Scientist: How does a nanobody grip a site where greasy helix side chains lie beside a positively charged terminal loop? The target is a four helix bundle protein from Flavobacteriaceae.

Its sequence is: MRRHNFKKLQIWQEAMVLIDENYLLTSKLPDYEKYGLRTQMNRCSVSIASNISEGSSKGTDRHFLKYLDDSLGSAFEWETQLNVCHRQNFIEEELFLKLEDQVKKVQCKISNFMDSLDPDK

The starting nanobody is: QVQLVESGGGLVQPGGRLRLSCAASGFTKGIDSMQWYRQSPGTERELVAAIEIDDDDTDYGDSVKGRFTISRDNAKTTVYLEMNSLKPEDTATYYCSAQDSVTRYWGRGTQVTVSS

Folding the sequences together gives this model.
Amino acid sequence: MRRHNFKKLQIWQEAMVLIDENYLLTSKLPDYEKYGLRTQMNRCSVSIASNISEGSSKGTDRHFLKYLDDSLGSAFEWETQLNVCHRQNFIEEELFLKLEDQVKKVQCKISNFMDSLDPDK
Amino acid sequence: QVQLVESGGGLVQPGGRLRLSCAASGFTKGIDSMQWYRQSPGTERELVAAIEIDDDDTDYGDSVKGRFTISRDNAKTTVYLEMNSLKPEDTATYYCSAQDSVTRYWGRGTQVTVSS
Repeated sequence: MRRHNFKKLQIWQEAMVLIDENYLLTSKLPDYEKYGLRTQMNRCSVSIASNISEGSSKGTDRHFLKYLDDSLGSAFEWETQLNVCHRQNFIEEELFLKLEDQVKKVQCKISNFMDSLDPDK
Repeated sequence: QVQLVESGGGLVQPGGRLRLSCAASGFTKGIDSMQWYRQSPGTERELVAAIEIDDDDTDYGDSVKGRFTISRDNAKTTVYLEMNSLKPEDTATYYCSAQDSVTRYWGRGTQVTVSS
């Protein structure tokens, strides 16, 4: 199958929610992070969802898995950037804990979906 | 308790026909699409045919296009693969798969052998 209906996938839907949360967070970062964490986190969060959708357009599950792996990598990168925000006191503890839990769930769901595409696992 | 059960495999002569069936049960979420894959020893599992449940949109692998047809019953729980003009290179284990919003599920497979 060369195309999947990626909008029906829970991983895409939850990645889109995470993007919304990311933009709320990064809009409040200090101006000196305009070309630093703000730009990097905005791009990284979007990459989580865009890699899912781009992978869904590929003609083989092998290629789909490669893009899903890139999406998972972006989710880990974003978690690191979130932790940097926390260590620099750019984010309140309650919101940090919420978003860290949220991105970890996205990571697990992407990984579980990837496993389901390989029947030998 | 999700189950996909394939049937209809067997031995057939070149140029022959077979119809595979896949019965799906135990899904708690709606099934979004169903597929047939095949695999020969030493090769990757390859997509043969797929159908989107909501609109019956279909797609086929290049090697089977024009010879194979995927369809489903009105209850949307059984999917079929009509295989015509069979060739020795179609010899493989055929697997049914189904995908909901979270997971792709797989059947155990049914053997198709095309030989004189």

Colleague: Every structure and effect here comes from a prediction, with nothing measured in a lab. Numbering is sequential along each chain, not by an antibody scheme. Mutated residues are always the nanobody's, and their contact partners the target's.

Scientist: Asp54 forms a salt bridge with target Lys8, Asp100 grazes Leu9, Val102 rests on Gln10, and Arg104 pairs with Asp61 while touching Ser116 and Leu117. What about Asp54Leu, Asp100Gln, Val102Leu and Arg104Lys?

Colleague: That mutant is predicted to be strongly deleterious, with no reliable binding arrangement. Removing the charge facing Lys8 may contribute. The starting design stays.

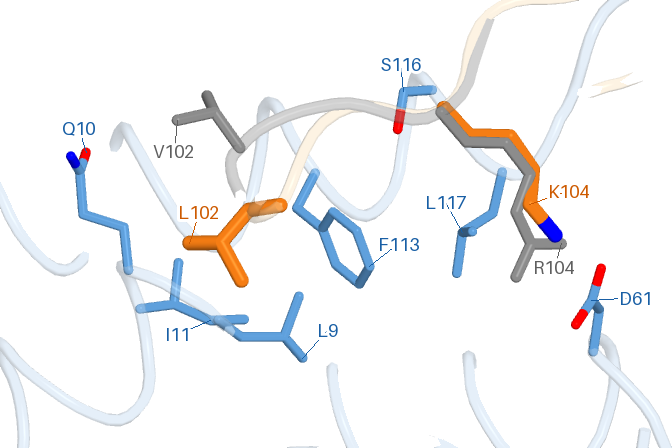
Arg104Lys and Val102Leu overlaid on the earlier pose, with old side chains gray, new ones orange, and target residues, including Gln10 and Asp61, blue. In every panel, a dashed line is a polar contact in that particular model; only those that persist from model to model count as bonds in the text.

Scientist: And Asp57Lys, Gln99Leu, Thr103Gln and Arg104Tyr? Asp57 in CDR2 has no steady partner, while in CDR3 Gln99 meets Phe113 and Thr103 skims Phe113 and Ser116.

Colleague: The calculation favors these, making this the best design so far. Leu99 nestles against His4, Leu9 and Phe113, and Gln103 against Ser116. Tyr104 gives up the salt bridge but hydrogen-bonds to His4, covers Phe113, Ser116 and Leu117, and keeps the backbone hydrogen bond to Ser116. Burying hydrophobic surface probably outweighs placing Lys57 near the like-charged target Arg2, though no mutation is isolated.

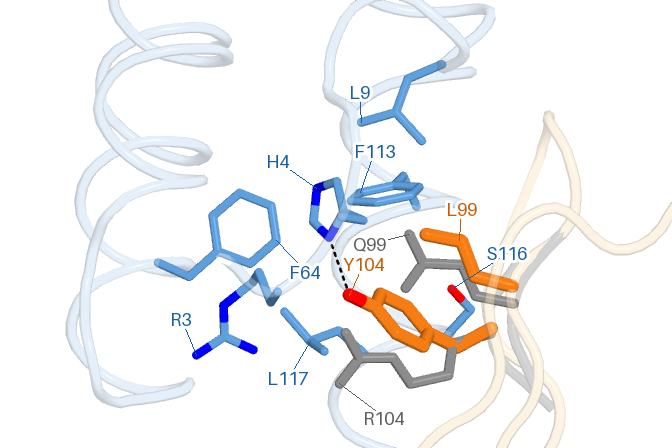
Arg104Tyr and Gln99Leu beside target His4, Leu9, Phe113 and Leu117.

Scientist: From there, what if Leu99Asn, Gln103Gly and Tyr104Leu alter those contacts, along with Val102Ser, where valine now only brushes Gln10 and Phe113?

Colleague: The set is strongly disfavored, and its placement is uncertain. Polar asparagine plausibly suits the hydrophobic patch poorly.

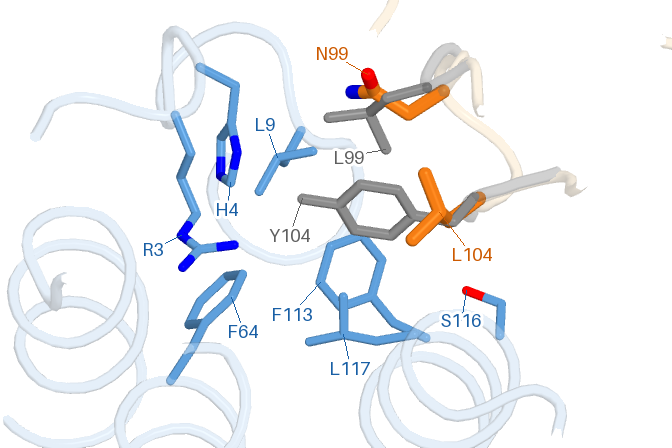
Tyr104Leu and Leu99Asn overlaid on the earlier pose, near target Leu9 and Phe113.

Scientist: Take Asp54Glu, Asp59Asn, Val102Tyr and Tyr104Phe. Asp59 touches Met1 and hydrogen-bonds to the Arg2 backbone.

Colleague: Together they are predicted to be deleterious. Glu54 keeps the Lys8 bridge and Tyr102 leans on Gln10, but Asn59 nearly lets go, and Phe104 touches His4 without a hydroxyl to bond to it. Either lost hydrogen bond could matter.

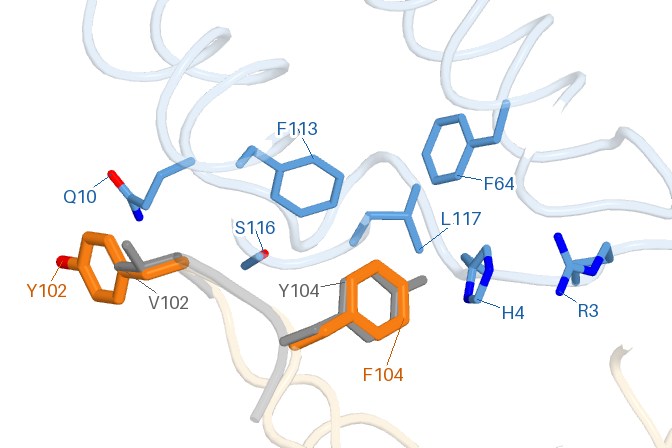
Tyr104Phe and Val102Tyr with target His4, Gln10 and Phe113.

Scientist: What about Tyr104Phe with Asp32Val, Glu52Arg and Ser101Glu? Asp32 in CDR1 lies against Lys8, Glu52 skims the target's N-terminal loop, and Ser101 bonds backbone to backbone with Gln10.

Colleague: The calculation strongly disfavors it and gives no dependable complex. Arg52 might be repelled by that positive loop.

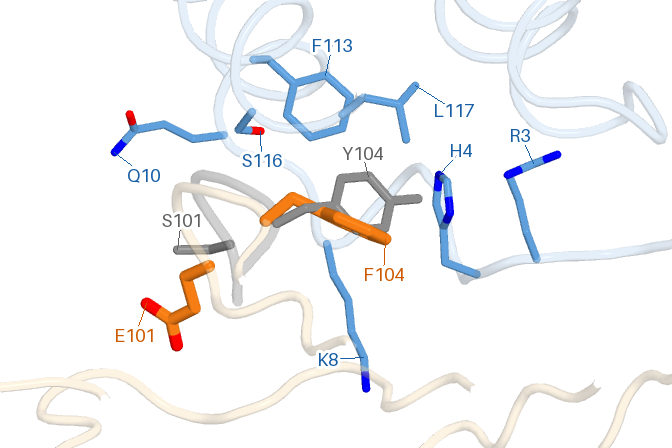
Tyr104Phe and Ser101Glu overlaid on the earlier pose, near target Gln10 and Phe113.

Scientist: Suppose Asp59Lys changes the contact with Met1 and Arg2, and Tyr104Ser the one with His4 and the helix.

Colleague: That is predicted to be strongly deleterious. The geometry is unresolved, but a positive charge near Arg2 and the missing ring are both plausible costs.

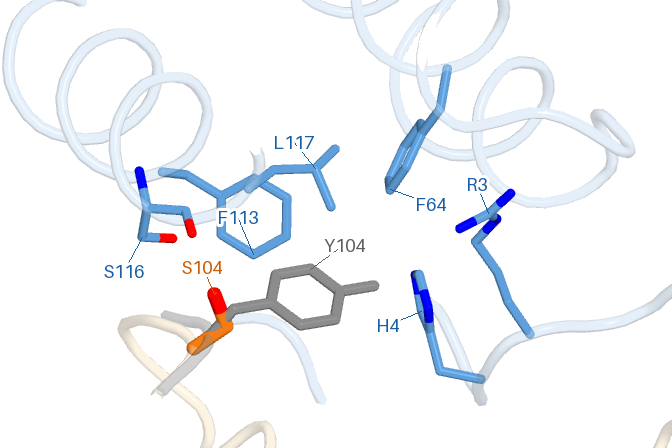
Tyr104Ser overlaid on the earlier pose, near target His4, Phe113 and Leu117.

Scientist: Within CDR1, how do Asp32Glu and Ser33Phe fare? Asp32 meets Lys8, and Ser33 hardly reaches Arg3 and His4.

Colleague: They are predicted to be neutral and aren't kept. Glu32 still meets Lys8, and Phe33 settles against Arg3 and His4, but the nanobody's Leu99 loses His4. Gain and loss may cancel.

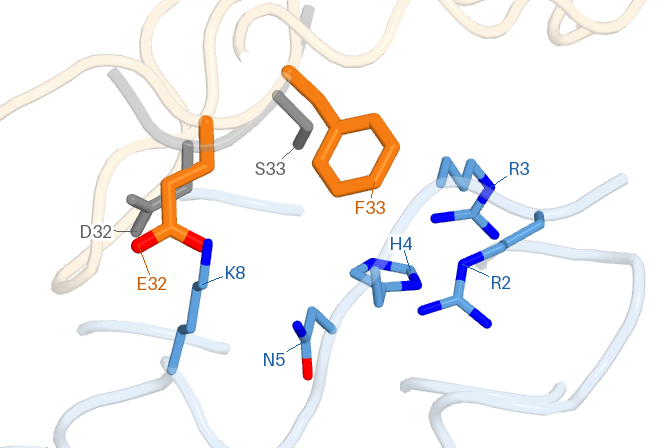
Ser33Phe and Asp32Glu beside target Arg3, His4 and Lys8.

Scientist: And Glu52Ser, at the edge of the target's loop, with Tyr104Gly over Phe113?

Colleague: This pair is strongly disfavored. Ser52 only grazes Arg2, and Gly104 retains just the backbone bond to Ser116. The nanobody's Tyr37 gains a hydrogen bond to Arg3, but its Leu99 leaves Leu9. The backbone bond apparently cannot substitute for side-chain packing.

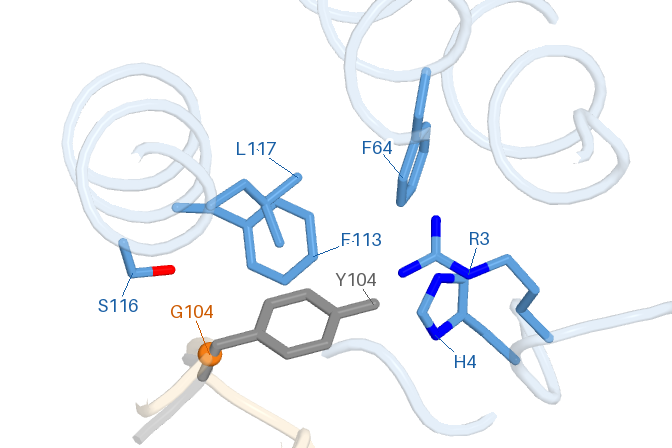
Tyr104Gly facing target Phe113, Ser116 and Leu117.

Scientist: What of Tyr104Val together with Asp100Ser, where aspartate lightly touches Leu9?

Colleague: The predicted effect is strongly deleterious. Ser100 stays marginal, and Val104 reaches Ser116 and Leu117 but neither His4 nor Phe113. The nanobody shifts, losing the packing of its Tyr37 against Asp61 and its Leu99 against Leu9. Valine seems too short to span the patch.

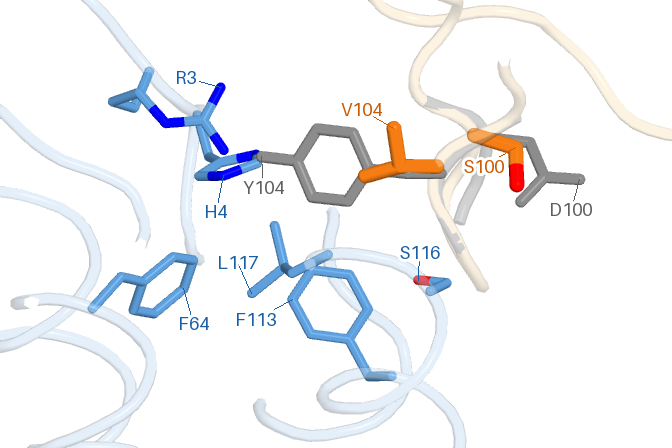
Tyr104Val and Asp100Ser with target Phe113, Ser116 and Leu117.

Scientist: Leu99 and Tyr104 share His4 and Phe113 as partners. What happens with Leu99Asp and Tyr104Trp?

Colleague: They are strongly disfavored, with no trustworthy docking. Burying a carboxylate among hydrophobic residues is usually costly, so tryptophan can't be judged separately.

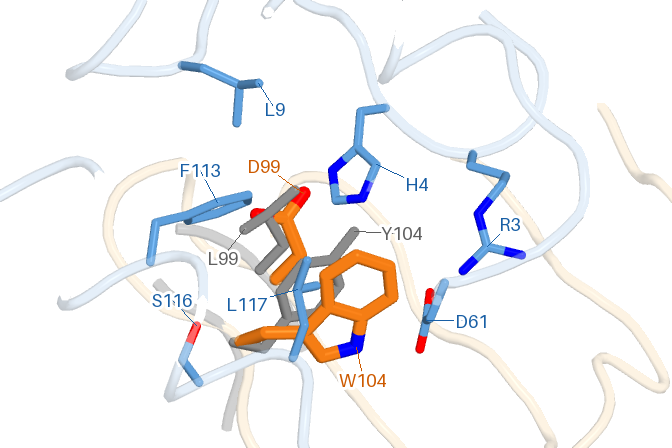
Tyr104Trp and Leu99Asp near target His4, Leu9 and Phe113.

Scientist: How about Glu52Thr, beside the target's loop, and Tyr104Ile, on its helix?

Colleague: This mutant is predicted to be strongly deleterious, and no clear placement emerges. Isoleucine is hydrophobic, but its branched shape may be a poor replacement for a flat ring.

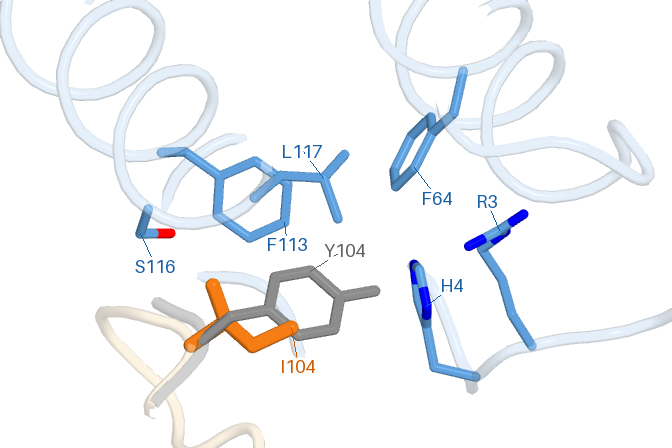
Tyr104Ile overlaid on the earlier pose, near target Phe113 and Leu117.

Scientist: Leu99Tyr and Tyr104Leu would swap the two side chains around Phe113. How does that go?

Colleague: The calculation strongly disfavors the swap. Tyr99 keeps Leu9 and Phe113, and Leu104 keeps Ser116 and Leu117, but neither holds His4, and the nanobody's Gln103 comes off Ser116. Where each shape sits appears to matter more than overall composition.

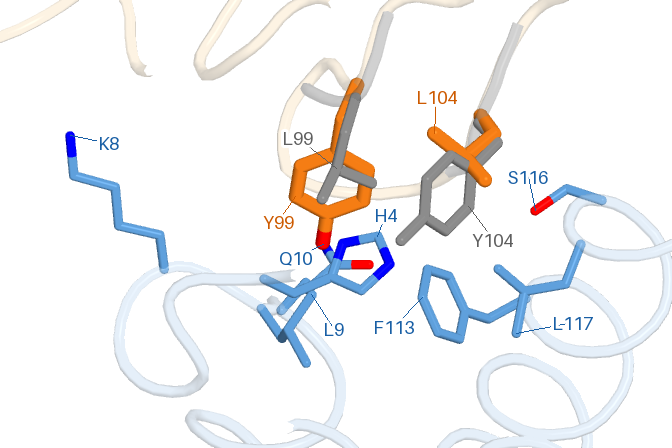
Tyr104Leu and Leu99Tyr among target His4, Leu9 and Phe113.

Scientist: And Leu99Gln with Tyr104Met, at those same contacts?

Colleague: They are predicted to be deleterious. Gln99 hydrogen-bonds to His4, and Met104 lies along Ser116 and Leu117. Neither covers Leu9 or Phe113, which probably costs more than the nanobody gains from Glu44 resting on Arg62 and Val102 on Gln10.

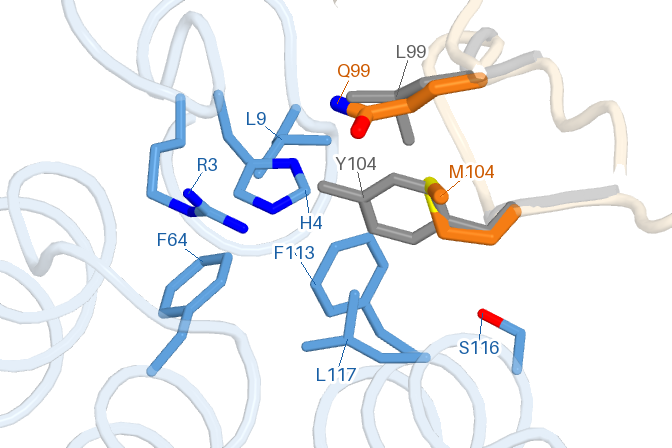
Tyr104Met and Leu99Gln with target His4, Phe113 and Leu117.

Scientist: Consider Leu99Phe and Val102Asn. Leucine touches His4, Leu9 and Phe113, while valine skims Gln10 and Phe113.

Colleague: That combination is strongly disfavored. Phe99 holds only Leu9, and Asn102 remains peripheral. The nanobody's Asp32 loses Lys8 and its Tyr37 loses Asp61, suggesting that the bulkier ring may unsettle the wider interface.

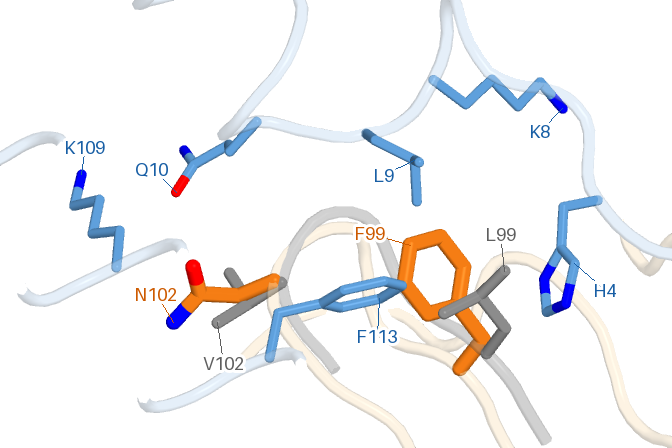
Leu99Phe and Val102Asn near target Leu9, Gln10 and Phe113.

Scientist: Asp32 lies against Lys8 while Asp54 pairs with its charge. What do Asp32Leu and Asp54Glu do?

Colleague: They are predicted to be beneficial, and both join the best design so far. Leu32 and Glu54 make the same contacts as before, so those don't explain the gain. Perhaps leucine suits the lysine's hydrocarbon stem while glutamate serves its charged tip. Asp54Glu also appears in a disfavored mutant, so its own contribution is unclear.

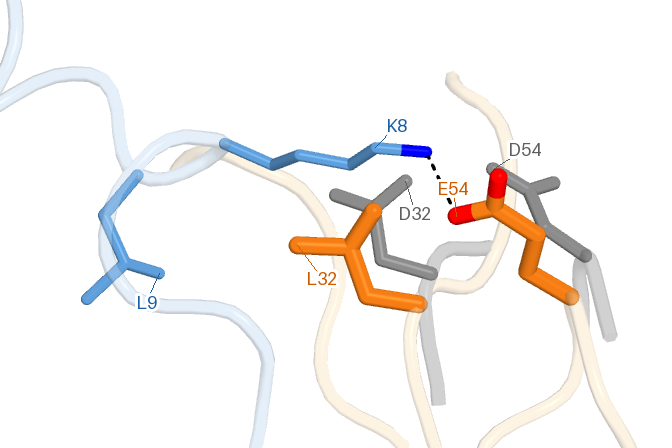
Asp32Leu and Asp54Glu beside target Lys8 and Leu9.

Scientist: On that background, take Leu32Ile at Lys8, Ser33Arg near Arg3 and His4, and Leu99Phe and Asp100Asn, both next to Leu9.

Colleague: The calculation strongly disfavors them. Ile32 keeps Lys8, Arg33 bonds to the backbone of Arg2 and Arg3, and Asn100 has no steady partner. Phe99 touches Lys8 and Leu9 but leaves His4 and Phe113. The nanobody's Glu54 loses its salt bridge, and its Tyr37 loses Asp61. Both Phe99 mutants share that Tyr37 loss, hinting at a poorly fitting ring.

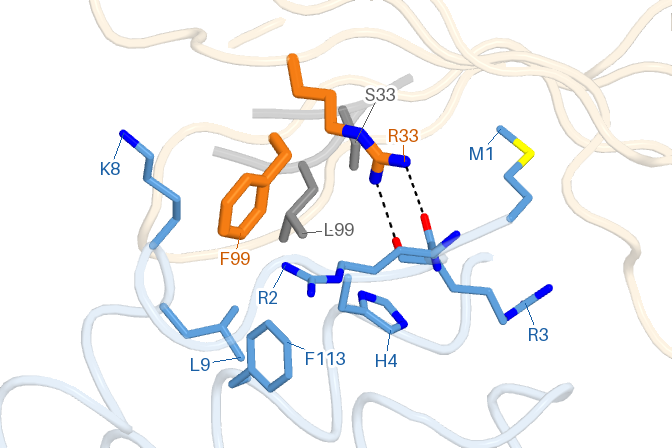
Leu99Phe and Ser33Arg with target Arg2, Arg3, Lys8 and Leu9.

Scientist: What about Ser33Ala and Tyr104Arg? Serine brushes Arg3 and His4, and tyrosine now covers Phe64, Phe113, Ser116 and Leu117, without its bond to His4.

Colleague: The pair is predicted to be deleterious. Ala33 makes no lasting contact. Arg104 restores the Asp61 bridge but leaves both phenylalanines, while the nanobody's Arg45 loses its bridge to Asp120 and its Trp106 loses Leu117. Aromatic packing seems worth more here than the charge pair.

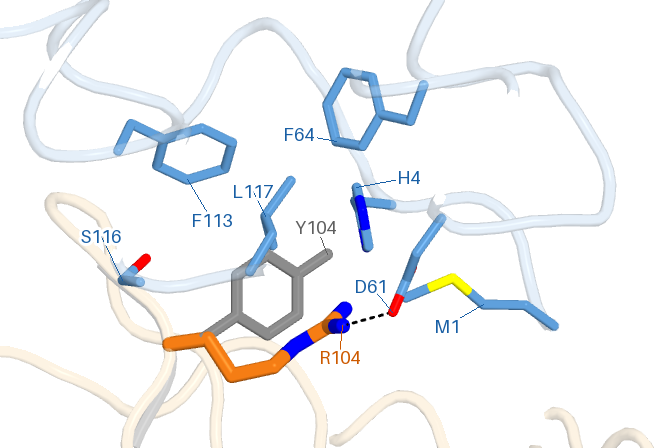
Tyr104Arg near target Asp61, Phe64 and Phe113.

Scientist: And Ser33Thr with Ala50Pro? Ser33 has only those glancing contacts, and Ala50 in CDR2 has no steady partner.

Colleague: These are favored by the calculation and carried forward. Thr33 sits against His4 and Pro50 against Met1. Both add a little nonpolar bulk that probably fills space along the target's loop, though their effects can't be separated.

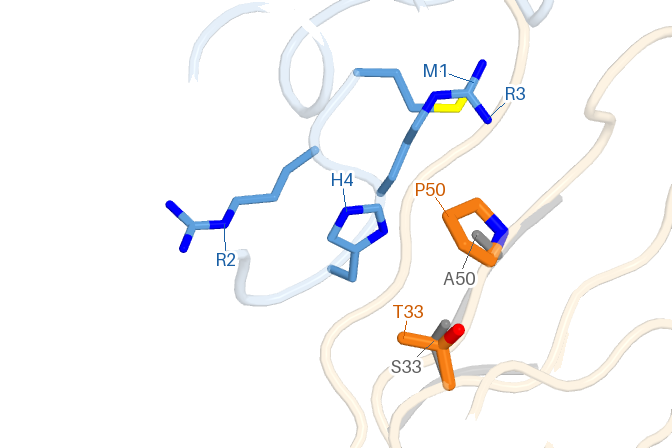
Ser33Thr and Ala50Pro beside target Met1 and His4.

Scientist: Which design comes out best overall?

Colleague: That one, which is strongly favored over the start and has a confidently predicted interface. It carries Asp32Leu, Ser33Thr, Ala50Pro, Asp54Glu, Asp57Lys, Gln99Leu, Thr103Gln and Arg104Tyr.

Its sequence is: QVQLVESGGGLVQPGGRLRLSCAASGFTKGILTMQWYRQSPGTERELVAPIEIEDDKTDYGDSVKGRFTISRDNAKTTVYLEMNSLKPEDTATYYCSALDSVQYYWGRGTQVTVSS

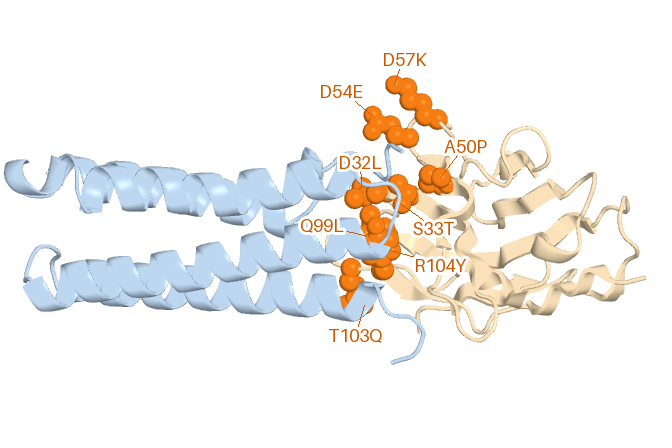
The whole final complex, with the target pale blue, the nanobody pale orange and side chains that differ from the start as orange spheres.

Scientist: So what does this target want from a binder?

Colleague: The predictions favor covering its hydrophobic patch from CDR3, with leucine at 99 against His4, Leu9 and Phe113, and tyrosine at 104 across Phe113, Ser116 and Leu117. Around target Lys8, they favor leucine at 32 with an acid at 54. Along the target's loop, they favor compact Thr33 and Pro50, with Asp59 bonding to the Arg2 backbone. The nanobody also keeps Tyr37 on Asp61, Glu44 on Arg62, Leu47 on Met1, Ser101 on Gln10 and Trp106 on Ser116.

They disfavor mutants with small, aliphatic or charged residues at 104, polar or aromatic ones at 99, or positive charges at 52 or 59. Because the mutations always come in groups, these preferences are inferences, best supported at 99 and 104.